# Fitting a nanobody to a uracil-DNA glycosylase-like protein

The target is a protein containing a uracil-DNA glycosylase-like domain. Its site spans helices, strands and loops, with a hydrophobic patch flanked by arginines and glutamates.

Target sequence: MARPRLIRLLEEVRACRLCEDVLPLGPRPVIRAARSARILIIGQAPGTRVHATGIPWNDPSGDRLREWLAMDAETFYDERRIAIMPMGLCYPGRGRSGDLPPRPECAPTWHERVRAELPALRLTLLIGQYAQRYYLAPSGAWRGSLTENVRHYAAVLPGYFPLPHPSPRNRLWLRQRPWFEAEVVPALREAVREALSAAPSA

Starting nanobody: QVQLQESGGGLVQPGGSLRLSCAASGFTFSKYWMSWVRQAPGEGREWVSSISPSRGRTYYADSVKGRFTIARDNVKNTLYLLMDSLKSDDTAVYYCARLNFGGIPPSWGQGTQVTVSS

Folding the sequences together gives this model.
Amino acid sequence: MARPRLIRLLEEVRACRLCEDVLPLGPRPVIRAARSARILIIGQAPGTRVHATGIPWNDPSGDRLREWLAMDAETFYDERRIAIMPMGLCYPGRGRSGDLPPRPECAPTWHERVRAELPALRLTLLIGQYAQRYYLAPSGAWRGSLTENVRHYAAVLPGYFPLPHPSPRNRLWLRQRPWFEAEVVPALREAVREALSAAPSA
Amino acid sequence: QVQLQESGGGLVQPGGSLRLSCAASGFTFSKYWMSWVRQAPGEGREWVSSISPSRGRTYYADSVKGRFTIARDNVKNTLYLLMDSLKSDDTAVYYCARLNFGGIPPSWGQGTQVTVSS
Repeated sequence: MARPRLIRLLEEVRACRLCEDVLPLGPRPVIRAARSARILIIGQAPGTRVHATGIPWNDPSGDRLREWLAMDAETFYDERRIAIMPMGLCYPGRGRSGDLPPRPECAPTWHERVRAELPALRLTLLIGQYAQRYYLAPSGAWRGSLTENVRHYAAVLPGYFPLPHPSPRNRLWLRQRPWFEAEVVPALREAVREALSAAPSA
Repeated sequence: QVQLQESGGGLVQPGGSLRLSCAASGFTFSKYWMSWVRQAPGEGREWVSSISPSRGRTYYADSVKGRFTIARDNVKNTLYLLMDSLKSDDTAVYYCARLNFGGIPPSWGQGTQVTVSS
């Protein structure tokens, strides 16, 4: 019997060279998934540390994300519970004030196919404007900006949760919007808890 | 197979109240988030309110917060929307929706008309 469809698909993903000519460090797709995953985390793209190690969110942004989620590393990196699939699977290069946007080819090539193999998903985190536009615009749920999506997170529950990027470079955005930590983060933690609960939602 | 039947709509004066009901069948009601969505003439659908399976978490659009209350009865498999202080802007067809995990599109009811007119 052939290997499970998700395993074969992930091998295809990891062998992807679609953007080879434009990736400054060459293709190295970073993805983690298992069929049992309850949460899918969609960020922008790997940074240089993630590219070097192959370990997603193994950087200061990941530390902040796990703090927002009230989640320890053991749970966060358990692919049987948490799948991780960025908008761009490979490090895109560096721009003026941070990393370049994710390659626009990447999500249309892979995201639908991978999600089709994740039947247990309950919650998809949409970190940053690229994930939010990709997933929310087709249904008309895109509210015009990352800030508006995050402010009105309840409109896309329980399927999605929009978030700002947890980068240390995003401090000004967070400082200017105290409602995020006061109101949105508690709601995020509840959504995560429900998505990971052992029993069906009641 | 999923069936959602709304009722309780009607004509009401500004400042009045209505209670909408949605009878659910064909699925395990207590396991799903439920929602009310409305559509005014010539407009797209507007999210109104959602409630978690356990009824411990409720959410409201800013336009209805403080005036509308979502509730559910998991024994009777029924979703409710209590609407108070109704305004002409609340005139719409109101749909009951079963929300799905994982980004699967909602299942919709047929809708009930609410008209707020003096």

Every structure and binding outcome here is computed rather than measured. Numbering runs sequentially along each chain, without an antibody scheme.

The starting nanobody lays Trp33, Trp47, Tyr59, Leu99 and Phe101 across the patch formed by target Ala154, Ala155, Leu157 and Pro158. All mutations are in the binder, and each design is made from and compared with the running best, initially this nanobody.

## The hydrophobic patch and the CDR3 backbone

What happens if we change lysine 31 to glutamine, leucine 99 to tryptophan and glycine 102 to leucine? Predicted affinity decreases sharply. Originally, Lys31 grazes target Pro200, Leu99 rests on Pro158, and the Gly102 backbone hydrogen-bonds to target Arg115, Leu121 and Arg122. Larger side chains may crowd this close approach, but the variant has no reliable pose in which to check.

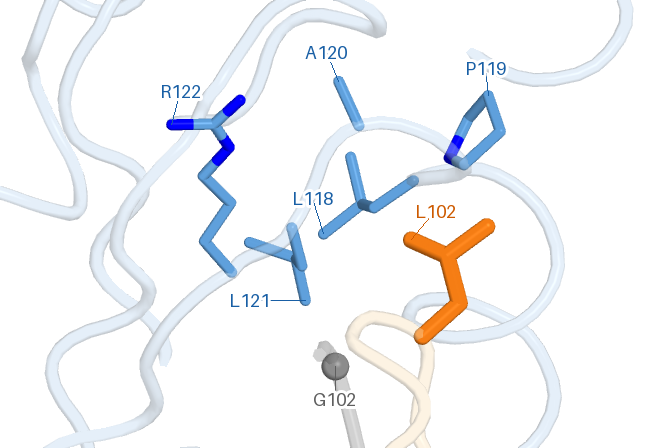
Glycine 102 to leucine is overlaid on the earlier pose near target Leu121 and Arg122, with the old residue gray, the new orange and the target blue. Throughout, dashed lines are the polar contacts of just the one model drawn; the description keeps to bonds found in a majority of the models.

How about proline 53 to tryptophan, tyrosine 59 to isoleucine and phenylalanine 101 to tyrosine? This design comes out far behind in the prediction. In the running best, Pro53 skims target Glu194, Tyr59 covers target Tyr153, Ala154 and Leu157, and Phe101 lies against Arg122 and Pro158. The variant cannot be placed confidently, so the cost could lie in added bulk, a lost ring or a new hydroxyl.

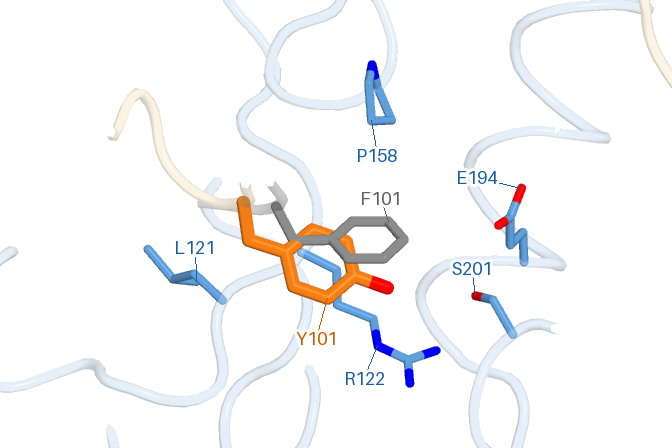
Phenylalanine 101 to tyrosine is overlaid on the earlier pose beside target Arg122 and Pro158.

What of tryptophan 33 to phenylalanine, tyrosine 59 to leucine and phenylalanine 101 to tyrosine? The predicted loss is large, and no dependable pose emerges. Binder Trp33 had covered target Leu157 and Pro158 while hydrogen-bonding to Glu194. Phenylalanine is smaller and lacks the indole NH, which may contribute, though its effect is not isolated.

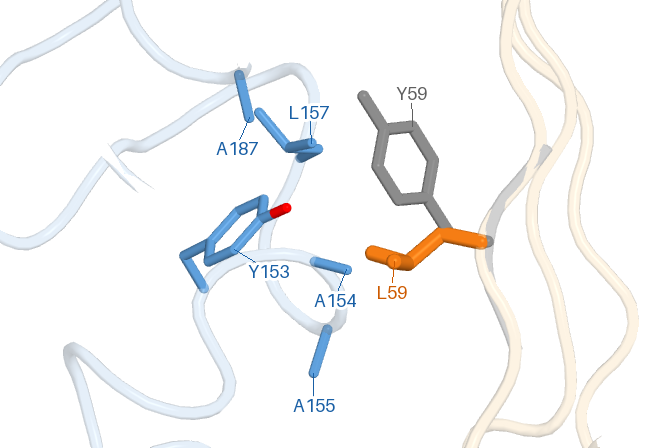
Tyrosine 59 to leucine is overlaid on the earlier pose near target Tyr153, Ala154 and Leu157.

Where do lysine 31 to isoleucine, tyrosine 59 to tryptophan and phenylalanine 101 to leucine take us? Predicted binding is greatly reduced. The ring against target Ala154 and Leu157 grows, while the one against Arg122 and Pro158 disappears. The new contacts are uncertain, but since every replacement is hydrophobic, shape probably matters as well as greasiness.

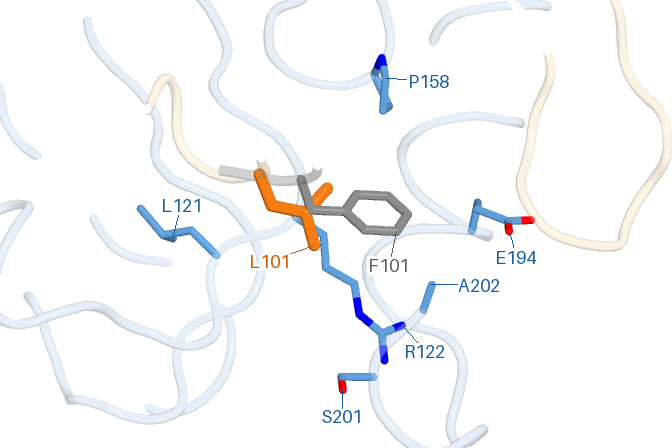
Phenylalanine 101 to leucine appears with target Leu121, Arg122 and Pro158.

## CDR2, the acidic helix and the patch

What follows from proline 53 to leucine, arginine 57 to lysine and tyrosine 59 to phenylalanine? Predicted affinity increases greatly, and this design becomes the running best. Leu53, like the proline, only brushes target Glu194. Lys57 still lies against target Glu190 and forms its salt bridge there, whereas arginine paired with Glu194. Phe59 keeps target Ala154 and Leu157 but leaves Tyr153, and binder Gly102 loses its backbone bond to Leu121. A ring without a hydroxyl may suit the nonpolar patch, but no single mutation can take the credit.

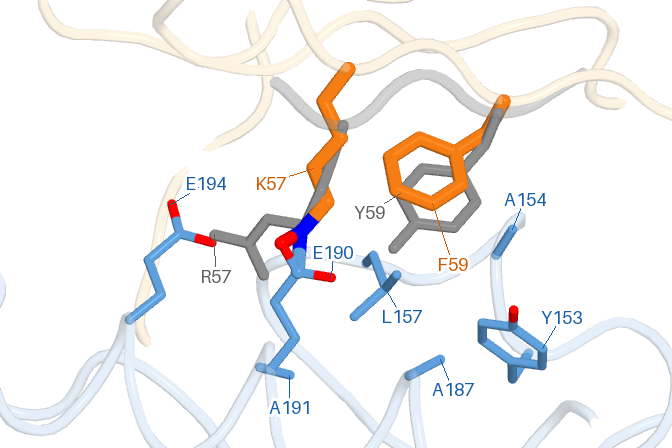
Tyrosine 59 to phenylalanine and arginine 57 to lysine appear with target Ala154, Leu157, Glu190 and Glu194.

With Leu53 kept, what if we change tryptophan 33 to glutamine, lysine 57 to arginine and phenylalanine 59 to tyrosine? The result is a large predicted loss, without a trustworthy pose. Arg57 and Tyr59 both fitted the starting complex, so suspicion falls on Gln33, which cannot offer target Leu157 and Pro158 a broad aromatic face.

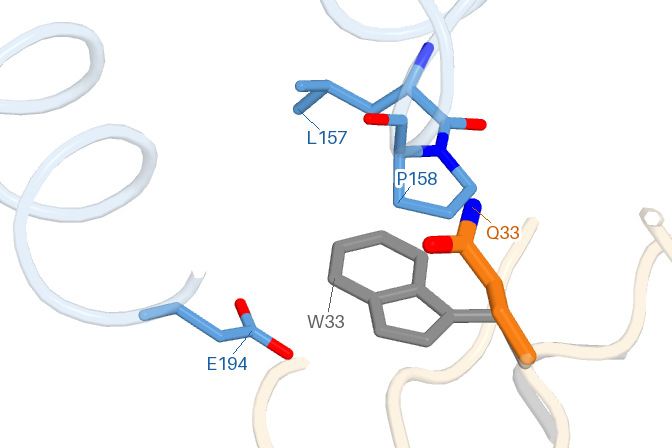
Tryptophan 33 to glutamine is overlaid on the earlier pose beside target Leu157, Pro158 and Glu194.

How does the binder respond to phenylalanine 59 to leucine, leucine 99 to phenylalanine and phenylalanine 101 to tyrosine? It falls far behind in the prediction, and its placement is uncertain. Binder Leu99 and Phe101 had shared target Pro158, while Phe59 covered Ala154 and Leu157. Reshaping them together plausibly spoils the fit across the patch.

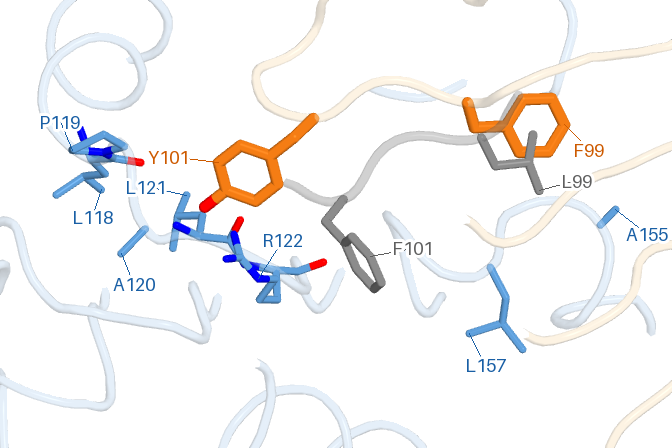
Leucine 99 to phenylalanine and phenylalanine 101 to tyrosine are overlaid on the earlier pose near target Arg122 and Leu157.

What would you expect from leucine 53 to serine, lysine 57 to arginine and isoleucine 104 to glycine? Predicted binding is improved, and all three mutations enter the running best. Position 53 gives up its faint touch on target Glu194, while Arg57 moves the salt bridge from Glu190 back to Glu194. Ile104 had no lasting contact, but the Gly104 backbone hydrogen-bonds to target Tyr160, and binder Gly102 gains a backbone bond to Thr124. Glycine may let CDR3 settle closer, although the other mutations could also contribute.

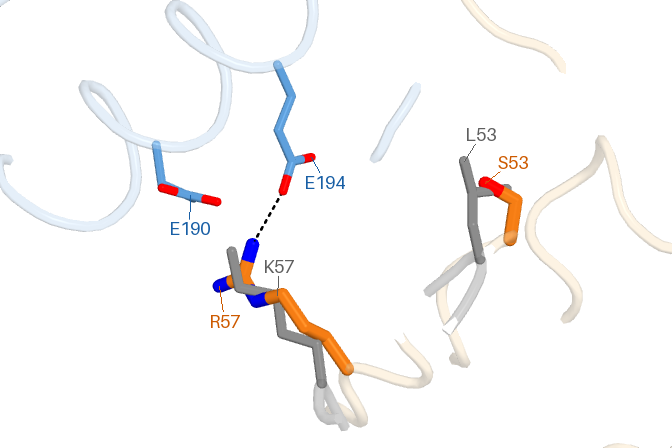
Lysine 57 to arginine and leucine 53 to serine appear with target Glu190 and Glu194.

## Hydrogen bonds and salt bridges around the patch

What comes of tryptophan 33 to histidine, phenylalanine 59 to tyrosine and glycine 104 to isoleucine? Predicted affinity decreases steeply. Trp33 by now lacks its bond to target Glu194; His33 makes one and keeps Pro158, but loses Leu157. Tyr59 covers the same residues as Phe59. The backbone bonds to target Tyr160 and Thr124 disappear, as does the salt bridge from binder Arg57. The new hydrogen bond apparently cannot repay these losses.

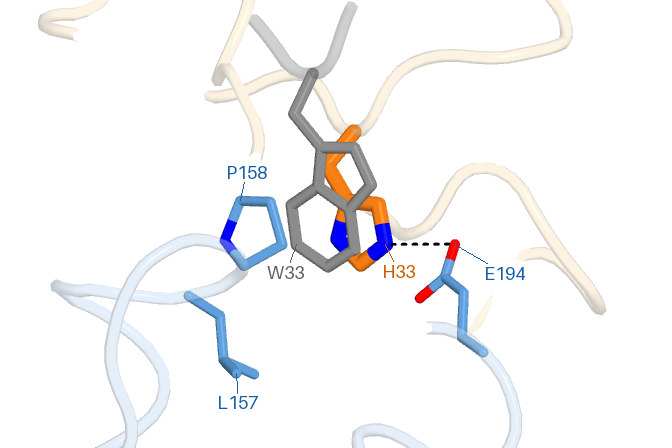
Tryptophan 33 to histidine appears with target Leu157, Pro158 and Glu194.

What does serine 53 to proline do alone? Predicted binding is strongly reduced. Neither residue holds a steady contact with the target, yet binder Arg55 loses a salt bridge to Glu190, and Gly102 and Gly104 lose their bonds to target Thr124 and Tyr160. New packing of binder Arg57 against Glu190 and Phe59 against Tyr153 does not compensate. Proline restricts the backbone, so it may reshape CDR2 and shift how the whole nanobody sits.

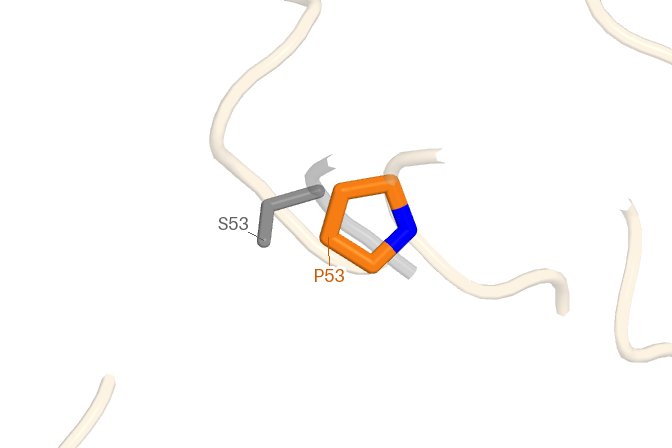
Serine 53 to proline is shown with no target residue near enough to draw.

And serine 50 to asparagine, arginine 57 to tyrosine and asparagine 100 to serine? Together they bring a large predicted loss and no convincing pose. Tyrosine cannot replace the charge that paired with target Glu194. Ser50 had no stable target contact and Asn100 only grazed Pro158 and Gly159, but either might help shape the binder's surface.

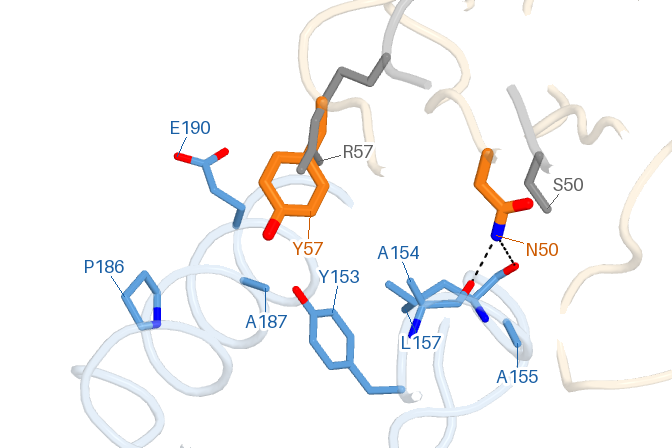
Arginine 57 to tyrosine and serine 50 to asparagine appear with target Ala154, Leu157 and Glu190.

## CDR3 and its neighbours

How does asparagine 100 to lysine fare? It comes out ahead in the prediction and becomes the running best. Both residues merely brush target Pro158 and Gly159, so the contacts do not explain the gain.

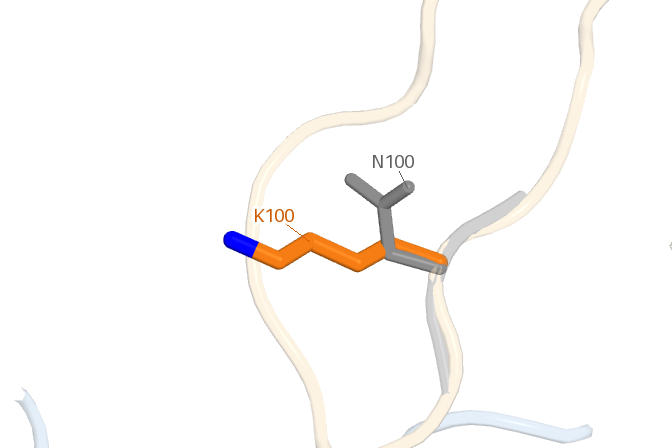
Asparagine 100 to lysine is shown with no target residue within drawing range.

What about glycine 102 to asparagine? Predicted binding is essentially unchanged, and the running best keeps glycine. Asn102 retains the backbone bond to target Arg115 but loses those to Arg122 and Thr124. Binder Gly104 also releases Tyr160, while Arg57 gains packing against Glu190. These lost bonds therefore seem not to decide the outcome alone.

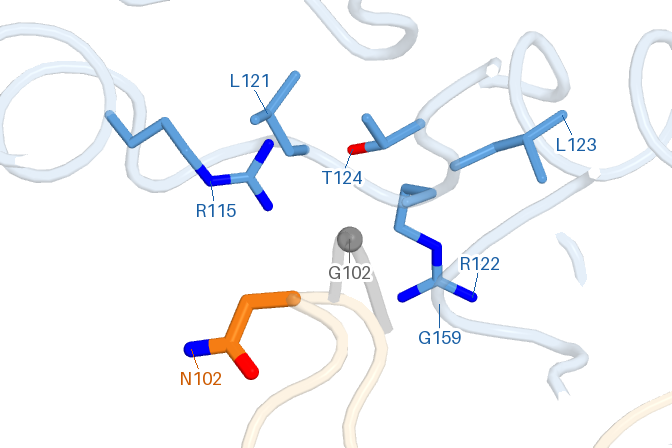
Glycine 102 to asparagine appears with target Arg115, Arg122 and Thr124.

What if we combine tryptophan 33 to phenylalanine, arginine 57 to asparagine and glycine 103 to tryptophan? Predicted affinity decreases greatly, leaving the pose unresolved. The design shrinks the ring on target Leu157 and Pro158 and removes a charge that by now only skims Glu190. It also adds bulk where Gly103 lightly touched target Arg115, Gly159 and Tyr160. Both lost packing and crowding are plausible causes.

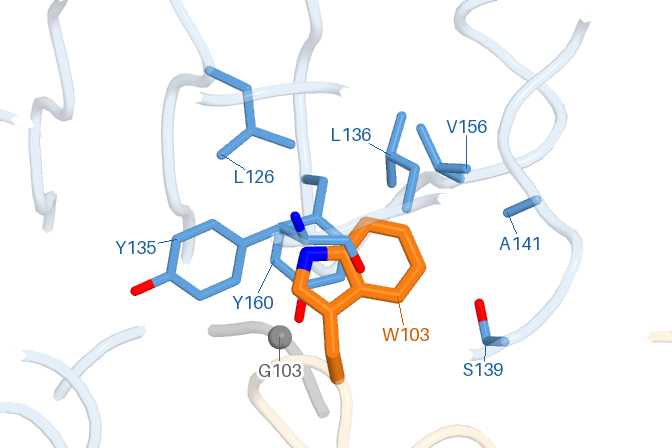
Glycine 103 to tryptophan is overlaid on the earlier pose near target Tyr135, Val156 and Tyr160.

Where do tryptophan 33 to arginine, serine 50 to valine and leucine 99 to glutamate leave the design? It lands far behind in the prediction, with no reliable placement. Ser50 had no regular partner on the target, but Trp33 and Leu99 both lay against Pro158. Charged replacements would probably be costly to bury on that nonpolar surface.

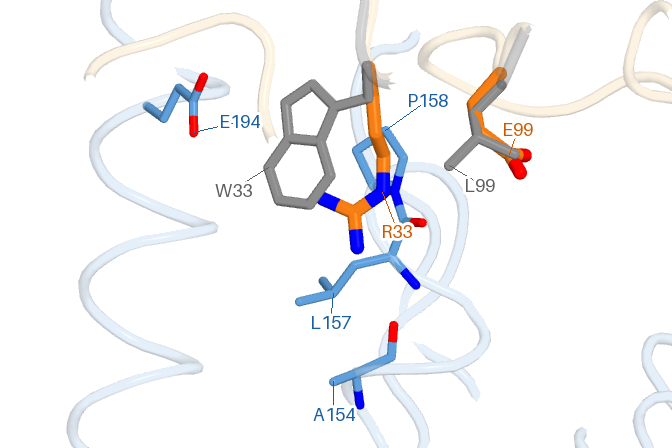
Tryptophan 33 to arginine and leucine 99 to glutamate are overlaid on the earlier pose near target Leu157 and Pro158.

What results from phenylalanine 59 to tyrosine, lysine 100 to asparagine and phenylalanine 101 to aspartate? Predicted binding is much reduced. Asp101 forms a salt bridge with target Arg122 but abandons Pro158. Tyr59 keeps the packing of Phe59, and Asn100 loses the lysine's light contacts. Elsewhere, binder Ser54 bonds to Glu194 and Arg57 settles against Glu190, while Gly104 loses Tyr160. The new polar contacts may be a poor trade for aromatic packing, though undoing the favorable Lys100 probably costs something too.

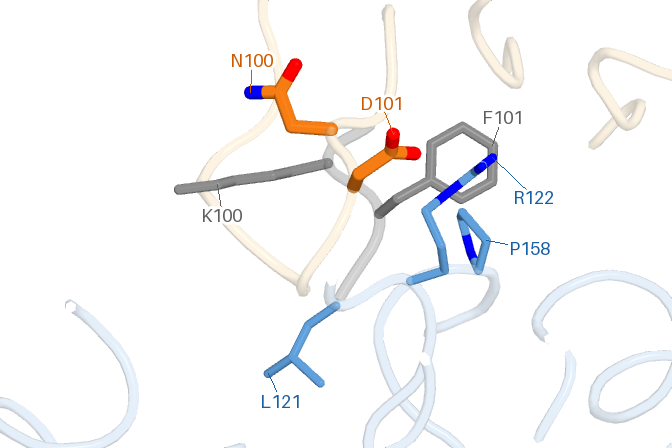
Phenylalanine 101 to aspartate and lysine 100 to asparagine appear with target Leu121, Arg122 and Pro158.

## The whole interface

The best design overall is the one that introduces Lys100. Relative to the start, it carries proline 53 to serine, tyrosine 59 to phenylalanine, asparagine 100 to lysine and isoleucine 104 to glycine. Its predicted binding is greatly improved, and its interface is modelled with confidence.

Final nanobody: QVQLQESGGGLVQPGGSLRLSCAASGFTFSKYWMSWVRQAPGEGREWVSSISSSRGRTFYADSVKGRFTIARDNVKNTLYLLMDSLKSDDTAVYYCARLKFGGGPPSWGQGTQVTVSS

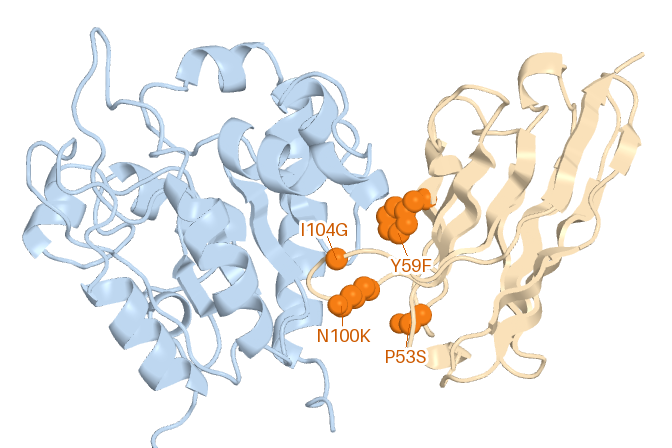
The whole complex shows the target in pale blue and the binder in pale orange, with side chains that differ from the start as orange spheres.

What, then, does this target want? The predictions favor a closely fitted hydrophobic surface: binder Trp33 on target Leu157 and Pro158, Phe59 on Ala154 and Leu157, Leu99 on Pro158, and Phe101 against Arg122 and Pro158. Framework Trp47 covers target Ala154 and Ala155, although no design varies it.

They also favor a glycine-rich CDR3, with the Gly102 backbone meeting target Arg115, Arg122 and Thr124, and that of Gly104 meeting Tyr160. Asparagine is tolerated at binder position 102. Single mutations support serine over proline at 53 and lysine over asparagine at 100, despite little direct contact, and every running best keeps a positive residue at 57 near the target's glutamates.

The predictions argue against proline at binder position 53. More tentatively, because these mutations come in groups, they discourage shrinking Trp33, removing the rings at 59 or 101, adding bulk to CDR3 at 99, 103 or 104, and placing charges against target Pro158.